# A minibinder against phosphoribosylglycinamide formyltransferase

A phenylalanine on a strand near the target's C terminus lay at the centre of this site, with a binder strand running alongside it and a binder helix resting against it. The target was bacterial phosphoribosylglycinamide formyltransferase, an enzyme of purine biosynthesis, and the binder was a 67-residue miniprotein. All structures and binding changes here came from a computational model, not from measurement.

Target sequence: MKKIVVLISGSGTNLEAIAKACNNEIIPGSIELVISNKPNVKGLDRAKKYHLMTQIINHQEFESREDFDQALIDEVLAIDPDLVVLAGFMRMLTPTFTNPLAGKLINIHPSLLPEYPGLNTHKQAIENGDLMHGISVHYVDDGLDSGPVIAQGALKIDHSQSETKLINRIHKIEHAIFPKVIADILKGHIYLKNNIVTYNQESHFNSNYMEFFNV

Starting binder: RNNKDRSIFFNFDFYETYAEAEKDFLRQMEIARKEGDSSEYELYEMALEFLYINIARDIAAGKKDKL

Here is the predicted structure of the unmutated complex.
């Protein structure tokens, strides 16, 4: 059974999707620890609902980003995970955290990278009048939202609808793609080689994978 | 009704050139239009937009393999 650590900062909707996929054996792994950098977030409630071990490591209690990242990596390495998943984790991570996890650290970002790295992606896509919005699953390296992309999913923006409706539609795409990527990585069908995402013939994904949804 | 959320995915390796992909996507859009399948039409409309993004990226990178 492969070991997963999940990092969150908020609602935990992707955490819940991953936990469901583990329980349904779609993902051949178990979530051994959920770490939140904030107390009292909905994602911690979701983790408890699925009987997952949780820990709070509050970034505000540290004097530097590196001190926080050191505390964070110490807890992660104590689990010895096969994969570390950033699922709504809102902190930029330093090489103190990312280097020991090379090839084992992935993130889901709510934009069609390289568009809109960083925050407030839904609002930016709406305000810019974009045709499409989406998500990107990628390996995490030394840069901000700049590691190699594994897979993307897109929908057509309905500019007559609220930002809240767009966010809910984006969640559906996230939940359709993210657990499948995690499963393929844990099965050995996707891996990082020389900073290039490699897919074997059993993977559900391929280079430059983009899936278009009408959700 | 069992009209579940639908999707298509894009694999450029199925096509030798972007022109071949464009021709196929436009054909699929016309089929969907004639059948009144607005969901299928939208899926290929997005695929076509993504195709044009990739053409622009390849031109900027000096890549000509698929052009």
């Amino acid at each position: 059974m492969k070991k997963i650590v999940v990092l969150i900062s908020g609602s935990g909707t992707n955490l819940e999707a991953i936990a469901k996929a583990c329980n349904n054996e779609i993902i051949p792994g178990s979530i051994e620890l959920v770490i939140s950098n904030k107390p009292n977030v909905k994602g911690l409630d979701r983790a408890k609902k699925y009987h997952l071990m949780t820990q709070i490591i509050n970034h505000q209690e540290f004097e530097s980003r590196e001190d926080f990242d050191q505390a964070l990596i110490d807890e992660v390495l104590a689990i010895d995970p096969d994969l570390v998943v950033l699922a709504g984790f809102m902190r930029m991570l330093t090489p103190t955290f990312t280097n020991p996890l090379a090839g084992k650290l992935i993130n889901i970002h709510p934009s069609l990278l390289p568009e809109y790295p960083g925050l407030n992606t839904h609002k930016q896509a709406i305000e810019n009048g974009d045709l499409m919005h989406g998500i990107s699953v990628h390996y995490v390296d030394d840069g901000l939202d700049s590691g190699p992309v594994i897979a993307q999913g897109a929908l057509k923006i309905d500019h007559s609808q609220s930002e809240t409706k767009l966010i809910n539609r984006i969640h559906k795409i996230e939940h359709a793609i993210f657990p499948k990527v995690i499963a393929d990585i844990l099965k050995g069908h996707i891996y990082l080689k020389n900073n290039i995402v490699t897919y074997n013939q059993e993977s559900h994904f391929n280079s430059n994978y983009m899936e278009f949804f009408n959700v | 009704r069992n009209n579940k959320d639908r999707s298509i995915f894009f694999n450029f390796d199925f096509y030798e050139t972007y022109a071949e992909a464009e021709k196929d996507f436009l054909r699929q859009m016309e089929i969907a239009r004639k059948e009144g399948d607005s969901s299928e039409y939208e899926l290929y409309e997005m695929a076509l937009e993504f195709l044009y993004i990739n053409i622009a990226r390849d031109i900027a990178a000096g890549k000509k393999d698929k052009l």

In the starting design, binder residues R6, I8 and F10 on strand 1 made backbone hydrogen bonds with target residues N214, F212 and M210, respectively. From helix 2, the binder's L43, M46, A47 and F50 gathered around target F212. Each mutant was made from, and compared with, the best design so far, called the template. Mutations always refer to the binder.

## Helix 2 and the start of strand 1

The first mutant carried E49H, which was predicted to enhance binding. Histidine lay against target L131 and M132, as the glutamate had. Both are nonpolar, so a largely uncharged ring probably suited them better than a carboxylate, which is costly to shield from water. E49H entered the template.

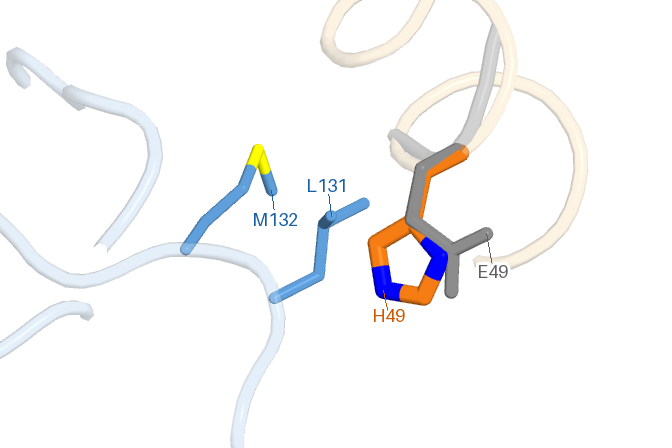
E49H beside target L131 and M132, with the old side chain in gray, the new one in orange and target residues in blue. Each close-up shows one of several predicted models, with close polar atoms joined by dashes; only those that persist from model to model count as bonds in the text.

Predicted binding under F50Q was impaired. The binder's phenylalanine had rested on target M210 and F212, and with glutamine there the binder could not be placed reliably. Losing a nonpolar contact may have been responsible in this template, but there were no dependable new contacts to check. The template was unchanged.

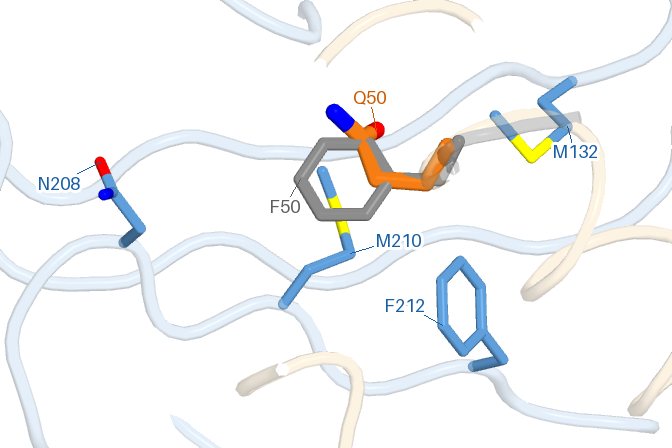
F50Q laid onto the earlier design's pose, with target M132, N208, M210 and F212.

The S39I variant gained affinity in the model. Serine and isoleucine both touched target N214, and the larger, branched side chain may have fitted against it more closely. Elsewhere, binder N11 picked up a contact with target N206, while binder R6 lost a hydrogen bond to N214 but stayed paired with its backbone. S39I was carried forward.

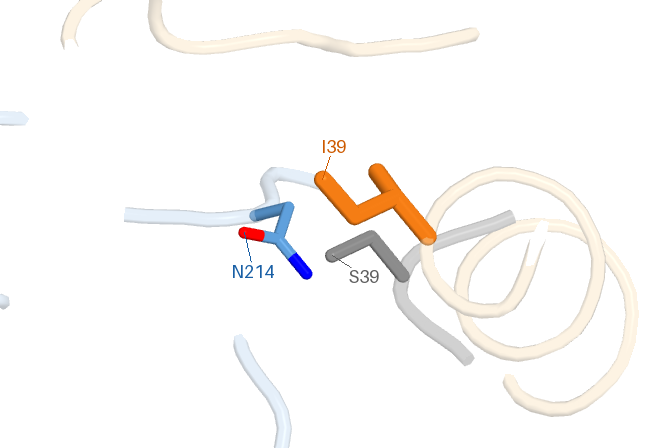
S39I next to target N214.

With S7L, the binder was expected to grip the target far worse. The serine had hydrogen-bonded to target E211 while sitting against E211 and F213, and the mutant had no trustworthy bound position. Leucine lacks the hydroxyl and needs more room, either of which could have unsettled the paired strands. S7 stayed.

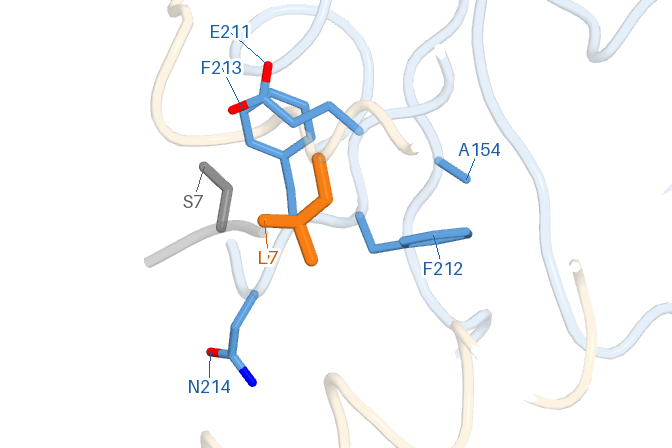
S7L superimposed on the earlier design's pose, near target E211, F212, F213 and N214.

For I39Q, the prediction was reduced binding. Glutamine still reached target N214, so the contacts alone did not explain the loss. Taken with the serine result, it suggested that this part of helix 2 preferred a nonpolar, branched side chain, even beside a polar target residue. Isoleucine was retained.

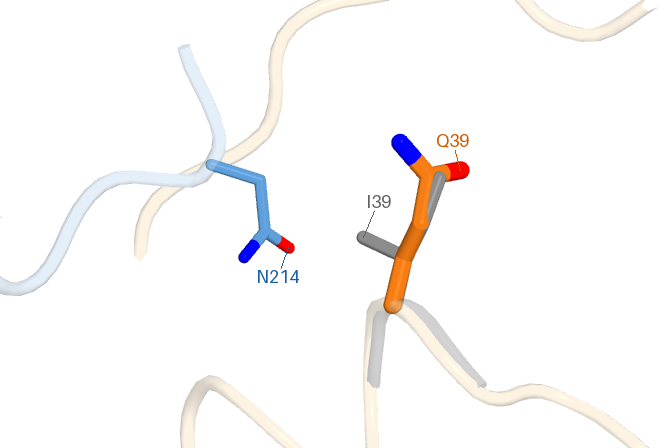
I39Q alongside target N214.

Computed binding under R6T was severely impaired. The arginine had paired with target N214 through its backbone, and the mutant's placement on the target was uncertain. Threonine can make the same backbone bonds and usually suits strands, so the contacts offered no clear cause. The template kept R6.

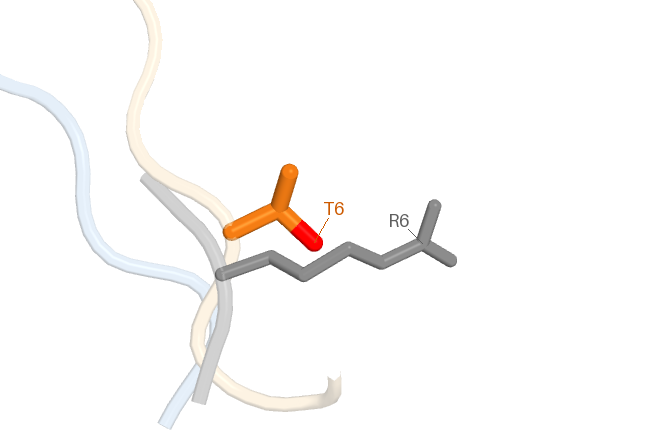
R6T, with no target residue near enough to be drawn.

The F50K variant lost a great deal of predicted affinity. Where the ring had met target M210 and F212, the model found no convincing arrangement for the lysine mutant. A likely reason was the cost of burying a full charge among nonpolar side chains. The mutation was dropped.

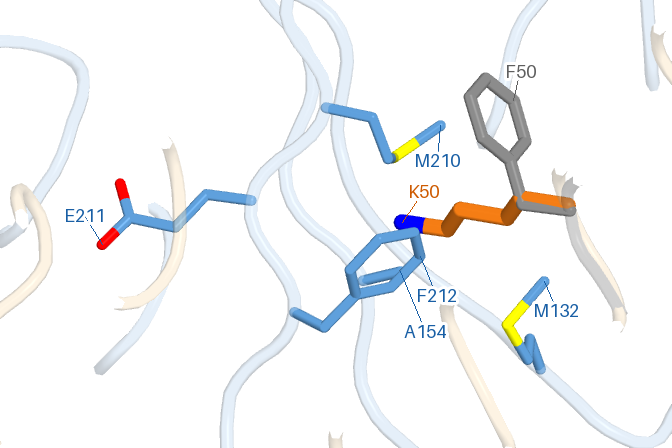
F50K overlaid on the earlier design's pose, with target M132, A154, M210, E211 and F212.

With I39V, the modelled grip on the target was about the same. Valine kept the contact with target N214. It is nonpolar and branched at the beta carbon like isoleucine, but one carbon smaller, so that extra carbon seemed to add little. The template continued with I39.

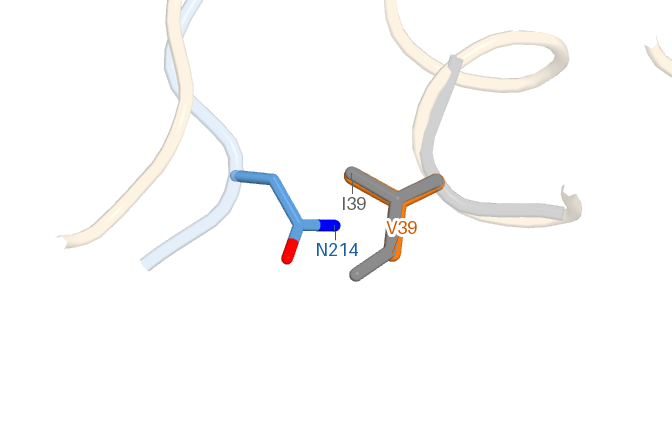
I39V beside target N214.

## The middle of strand 1 and the nonpolar patch

Next came F9K, and the prediction was enhanced binding. Lysine lay along target Y209 and E211, as phenylalanine had, although binder N11 lost touch with target N206. Lysine's methylene chain can cover an aromatic ring while its amine complements a nearby glutamate. That was a plausible explanation here, though no salt bridge appeared. F9K joined E49H+S39I in the template.

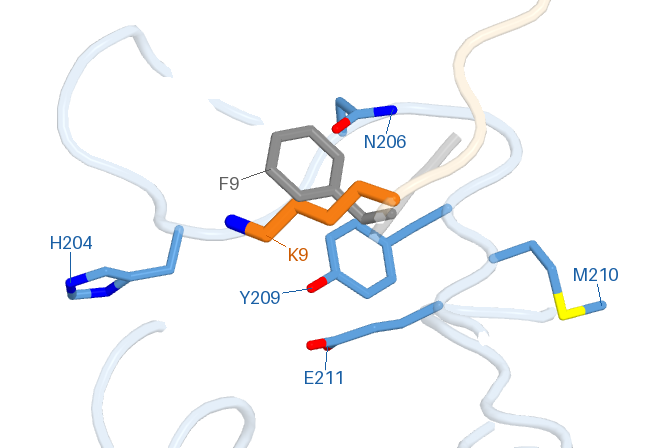
F9K among target H204, N206, Y209, M210 and E211.

Binding under K9W was predicted to suffer. Tryptophan also touched target Y209 and E211. Binder N11 regained target N206, while binder E42 lost a hydrogen bond to target N214. A second aromatic residue had now fallen short of lysine, suggesting that charge mattered more here than ring surface. K9 remained.

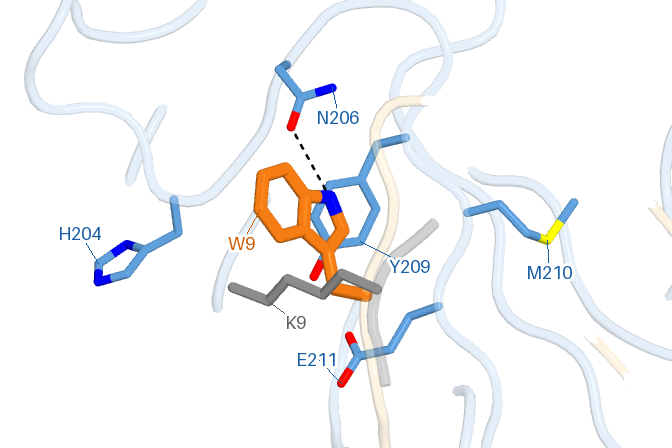
K9W with target H204, N206, Y209, M210 and E211.

The F50L variant lost much of its computed affinity. Leucine contacted target M210 and F212 just as phenylalanine had, so no missing partner accounted for so large a drop. Its forked shape may have fitted the space poorly. Being nonpolar was evidently not enough at this position, and the mutant was set aside.

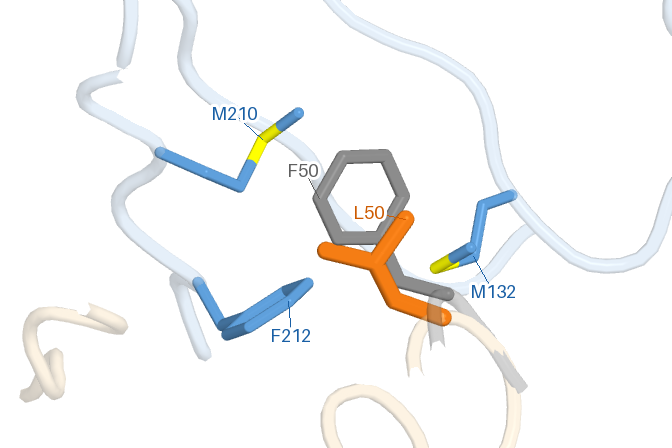
F50L against target M132, M210 and F212.

With F10V, the binder was predicted to grip the target better. Valine preserved both the backbone hydrogen bond with target M210 and the contact with target F212. Around it the interface shifted: binder F12 reached F212, binder N11 met target N206, and binder D5 formed a salt bridge with target K172, while the bridge from binder E45 to target K156 was lost. Valine favors strand conformations, and its smaller size may have let neighbouring residues settle against the target. F10V was added to the template.

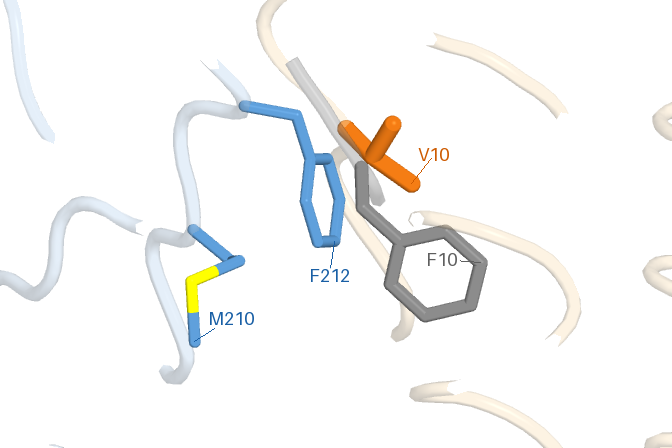
F10V next to target M210 and F212.

## Around the target's C terminus

For D5Y, the model called binding essentially unchanged. In the loop before strand 1, aspartate had bridged to target K172 and touched V215. Tyrosine gave up the salt bridge and spread across target A176, F213 and V215. The added nonpolar contact seemed to roughly repay the lost charge pair, and D5 was left in place.

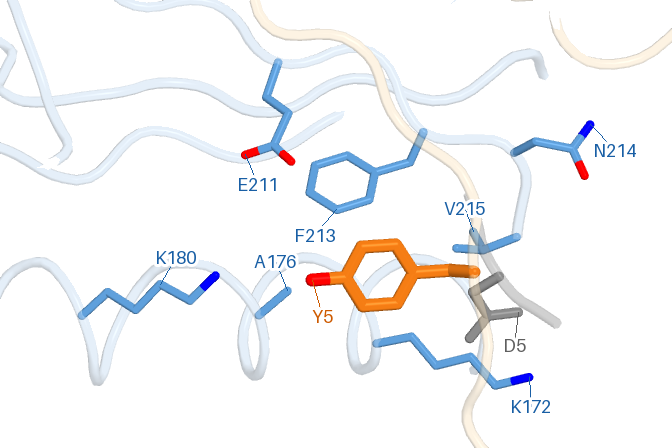
D5Y with nearby target residues, including K172, A176, F213 and V215.

Predicted binding under I39V, tried again now that the template included F9K+F10V, was preserved. Either side chain leaned on target N214. The changes in strand 1 had apparently left this position tolerant of both, and the template again kept isoleucine.

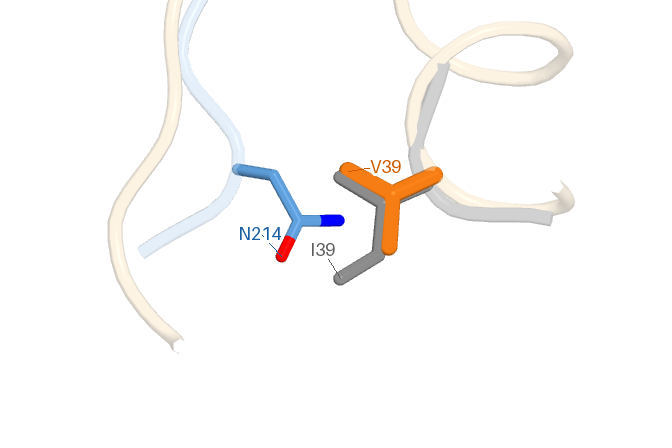
I39V and the neighbouring target residue N214.

## The nonpolar patch and its borders

The F50Q variant, remade on the current template, gained predicted affinity. Glutamine lay against target M132, M210 and F212, the same residues that phenylalanine touched in this template. Binder F12 gained a backbone hydrogen bond with target N208, extending the strand pairing. That may have outweighed two apparent costs: binder K9 came close to the like charge of target K180, and binder E42 lost its hydrogen bond to target N214.

The same mutation had been unfavorable before S39I+F9K+F10V were present. Positions 10 and 50 both contacted target F212, so the smaller valine could have changed how glutamine fitted, but no mutant isolated which of those mutations mattered. This time F50Q was carried forward.

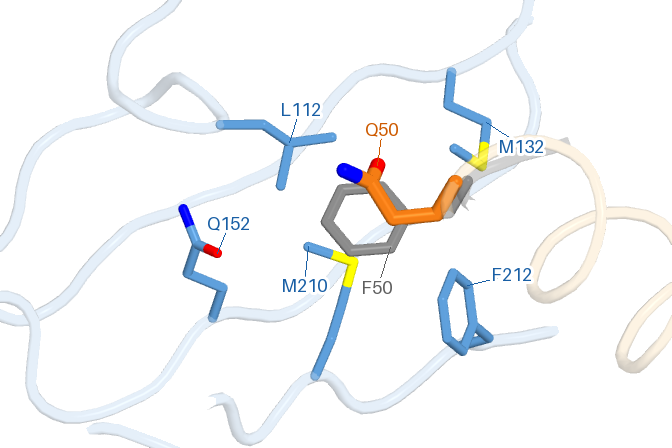
F50Q among target L112, M132, Q152, M210 and F212.

With Q50Y, the binder gripped the target less well in the model. Tyrosine touched target M132, M210 and F212, but the surrounding changes reversed. Binder E42 recovered its bond to target N214, binder K9 was no longer near target K180, and binder F12 lost its backbone bond to target N208. This supported the inference that, in this template, a ring at position 50 hindered the longer strand pairing. Q50 stayed.

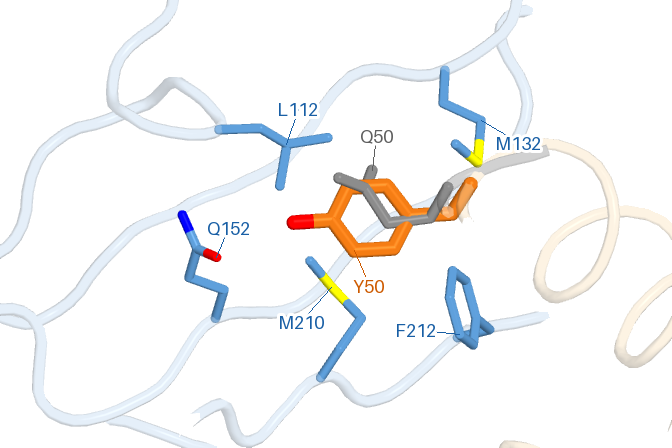
Q50Y surrounded by target L112, M132, Q152, M210 and F212.

K9L drew a prediction of reduced binding. Leucine removed the close approach of like charges at target K180 and still touched Y209, but it no longer reached target E211. As with the aromatic residues, the result suggested that a positive side chain near E211 was valuable, here even at the price of some repulsion. Lysine was kept.

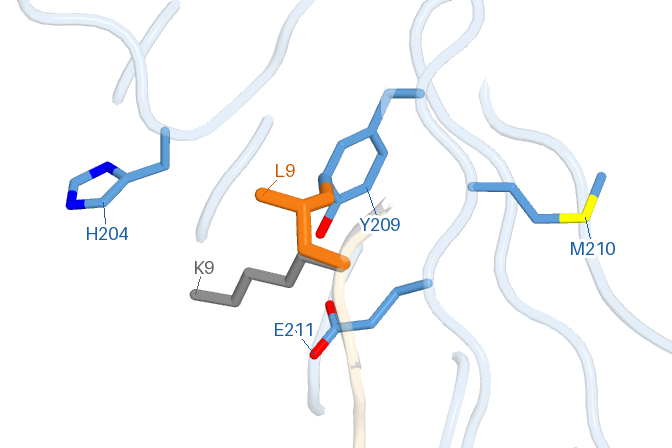
K9L beside target H204, Y209, M210 and E211.

Computed binding under R57L was about the same. Farther along helix 2, arginine had rested on target P114 and formed a salt bridge with E115, whereas leucine made no consistent contact with the target. Charge pairs at the edge of an interface compete with water and often contribute little, which may have been the case here. The mutation was not adopted.

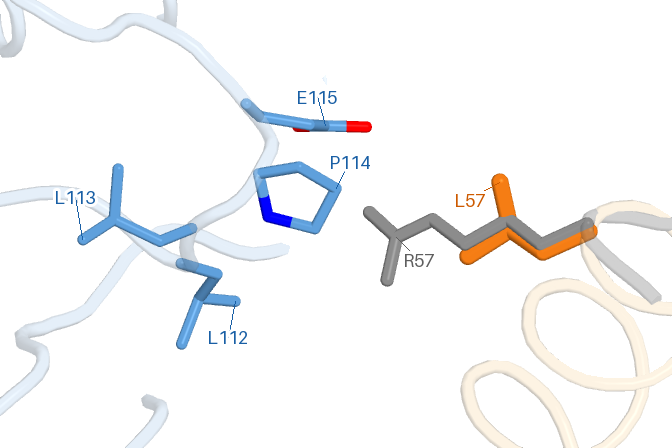
R57L near target L112, L113, P114 and E115.

## The whole interface

The best design overall carried F9K+F10V+S39I+E49H+F50Q. It was predicted to bind far better than the starting design, and its interface was modelled with confidence.

Final binder: RNNKDRSIKVNFDFYETYAEAEKDFLRQMEIARKEGDSIEYELYEMALHQLYINIARDIAAGKKDKL

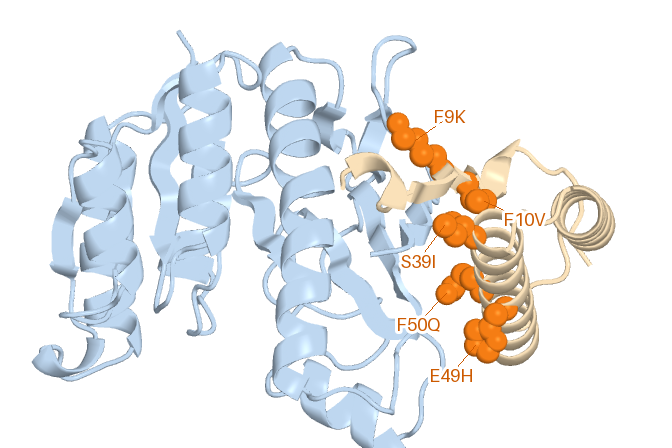
The whole final complex, with the target in pale blue, the binder in pale orange and the side chains that differ from the start as orange spheres.

The predictions favored a binder whose backbone paired with the target's C-terminal stretch, through positions 6, 8, 10 and 12 opposite target N214, F212, M210 and N208. Target F212 was enclosed by binder I8, V10 and F12 together with L43, M46, A47 and Q50 from helix 2. Of that cluster only positions 10 and 50 were varied, so the case for the others rested on contacts alone.

Along strand 1, the model preferred arginine at 6, a small hydrogen-bonding serine at 7, lysine at 9 near target E211, and a compact valine at 10. On helix 2 it favored a beta-branched nonpolar residue at 39 and histidine over glutamate at 49. Position 50 depended on its surroundings: phenylalanine did best in the earlier templates, and glutamine once the other mutations were in place. Positions 5 and 57 each gave up a salt bridge with little predicted effect.

The predictions weighed most heavily against threonine at 6, leucine at 7, and lysine or leucine at 50, although of these only the F50L mutant could be placed reliably on the target. They also disfavored aromatic residues or leucine at 9, serine or glutamine at 39, and tyrosine in place of glutamine at 50.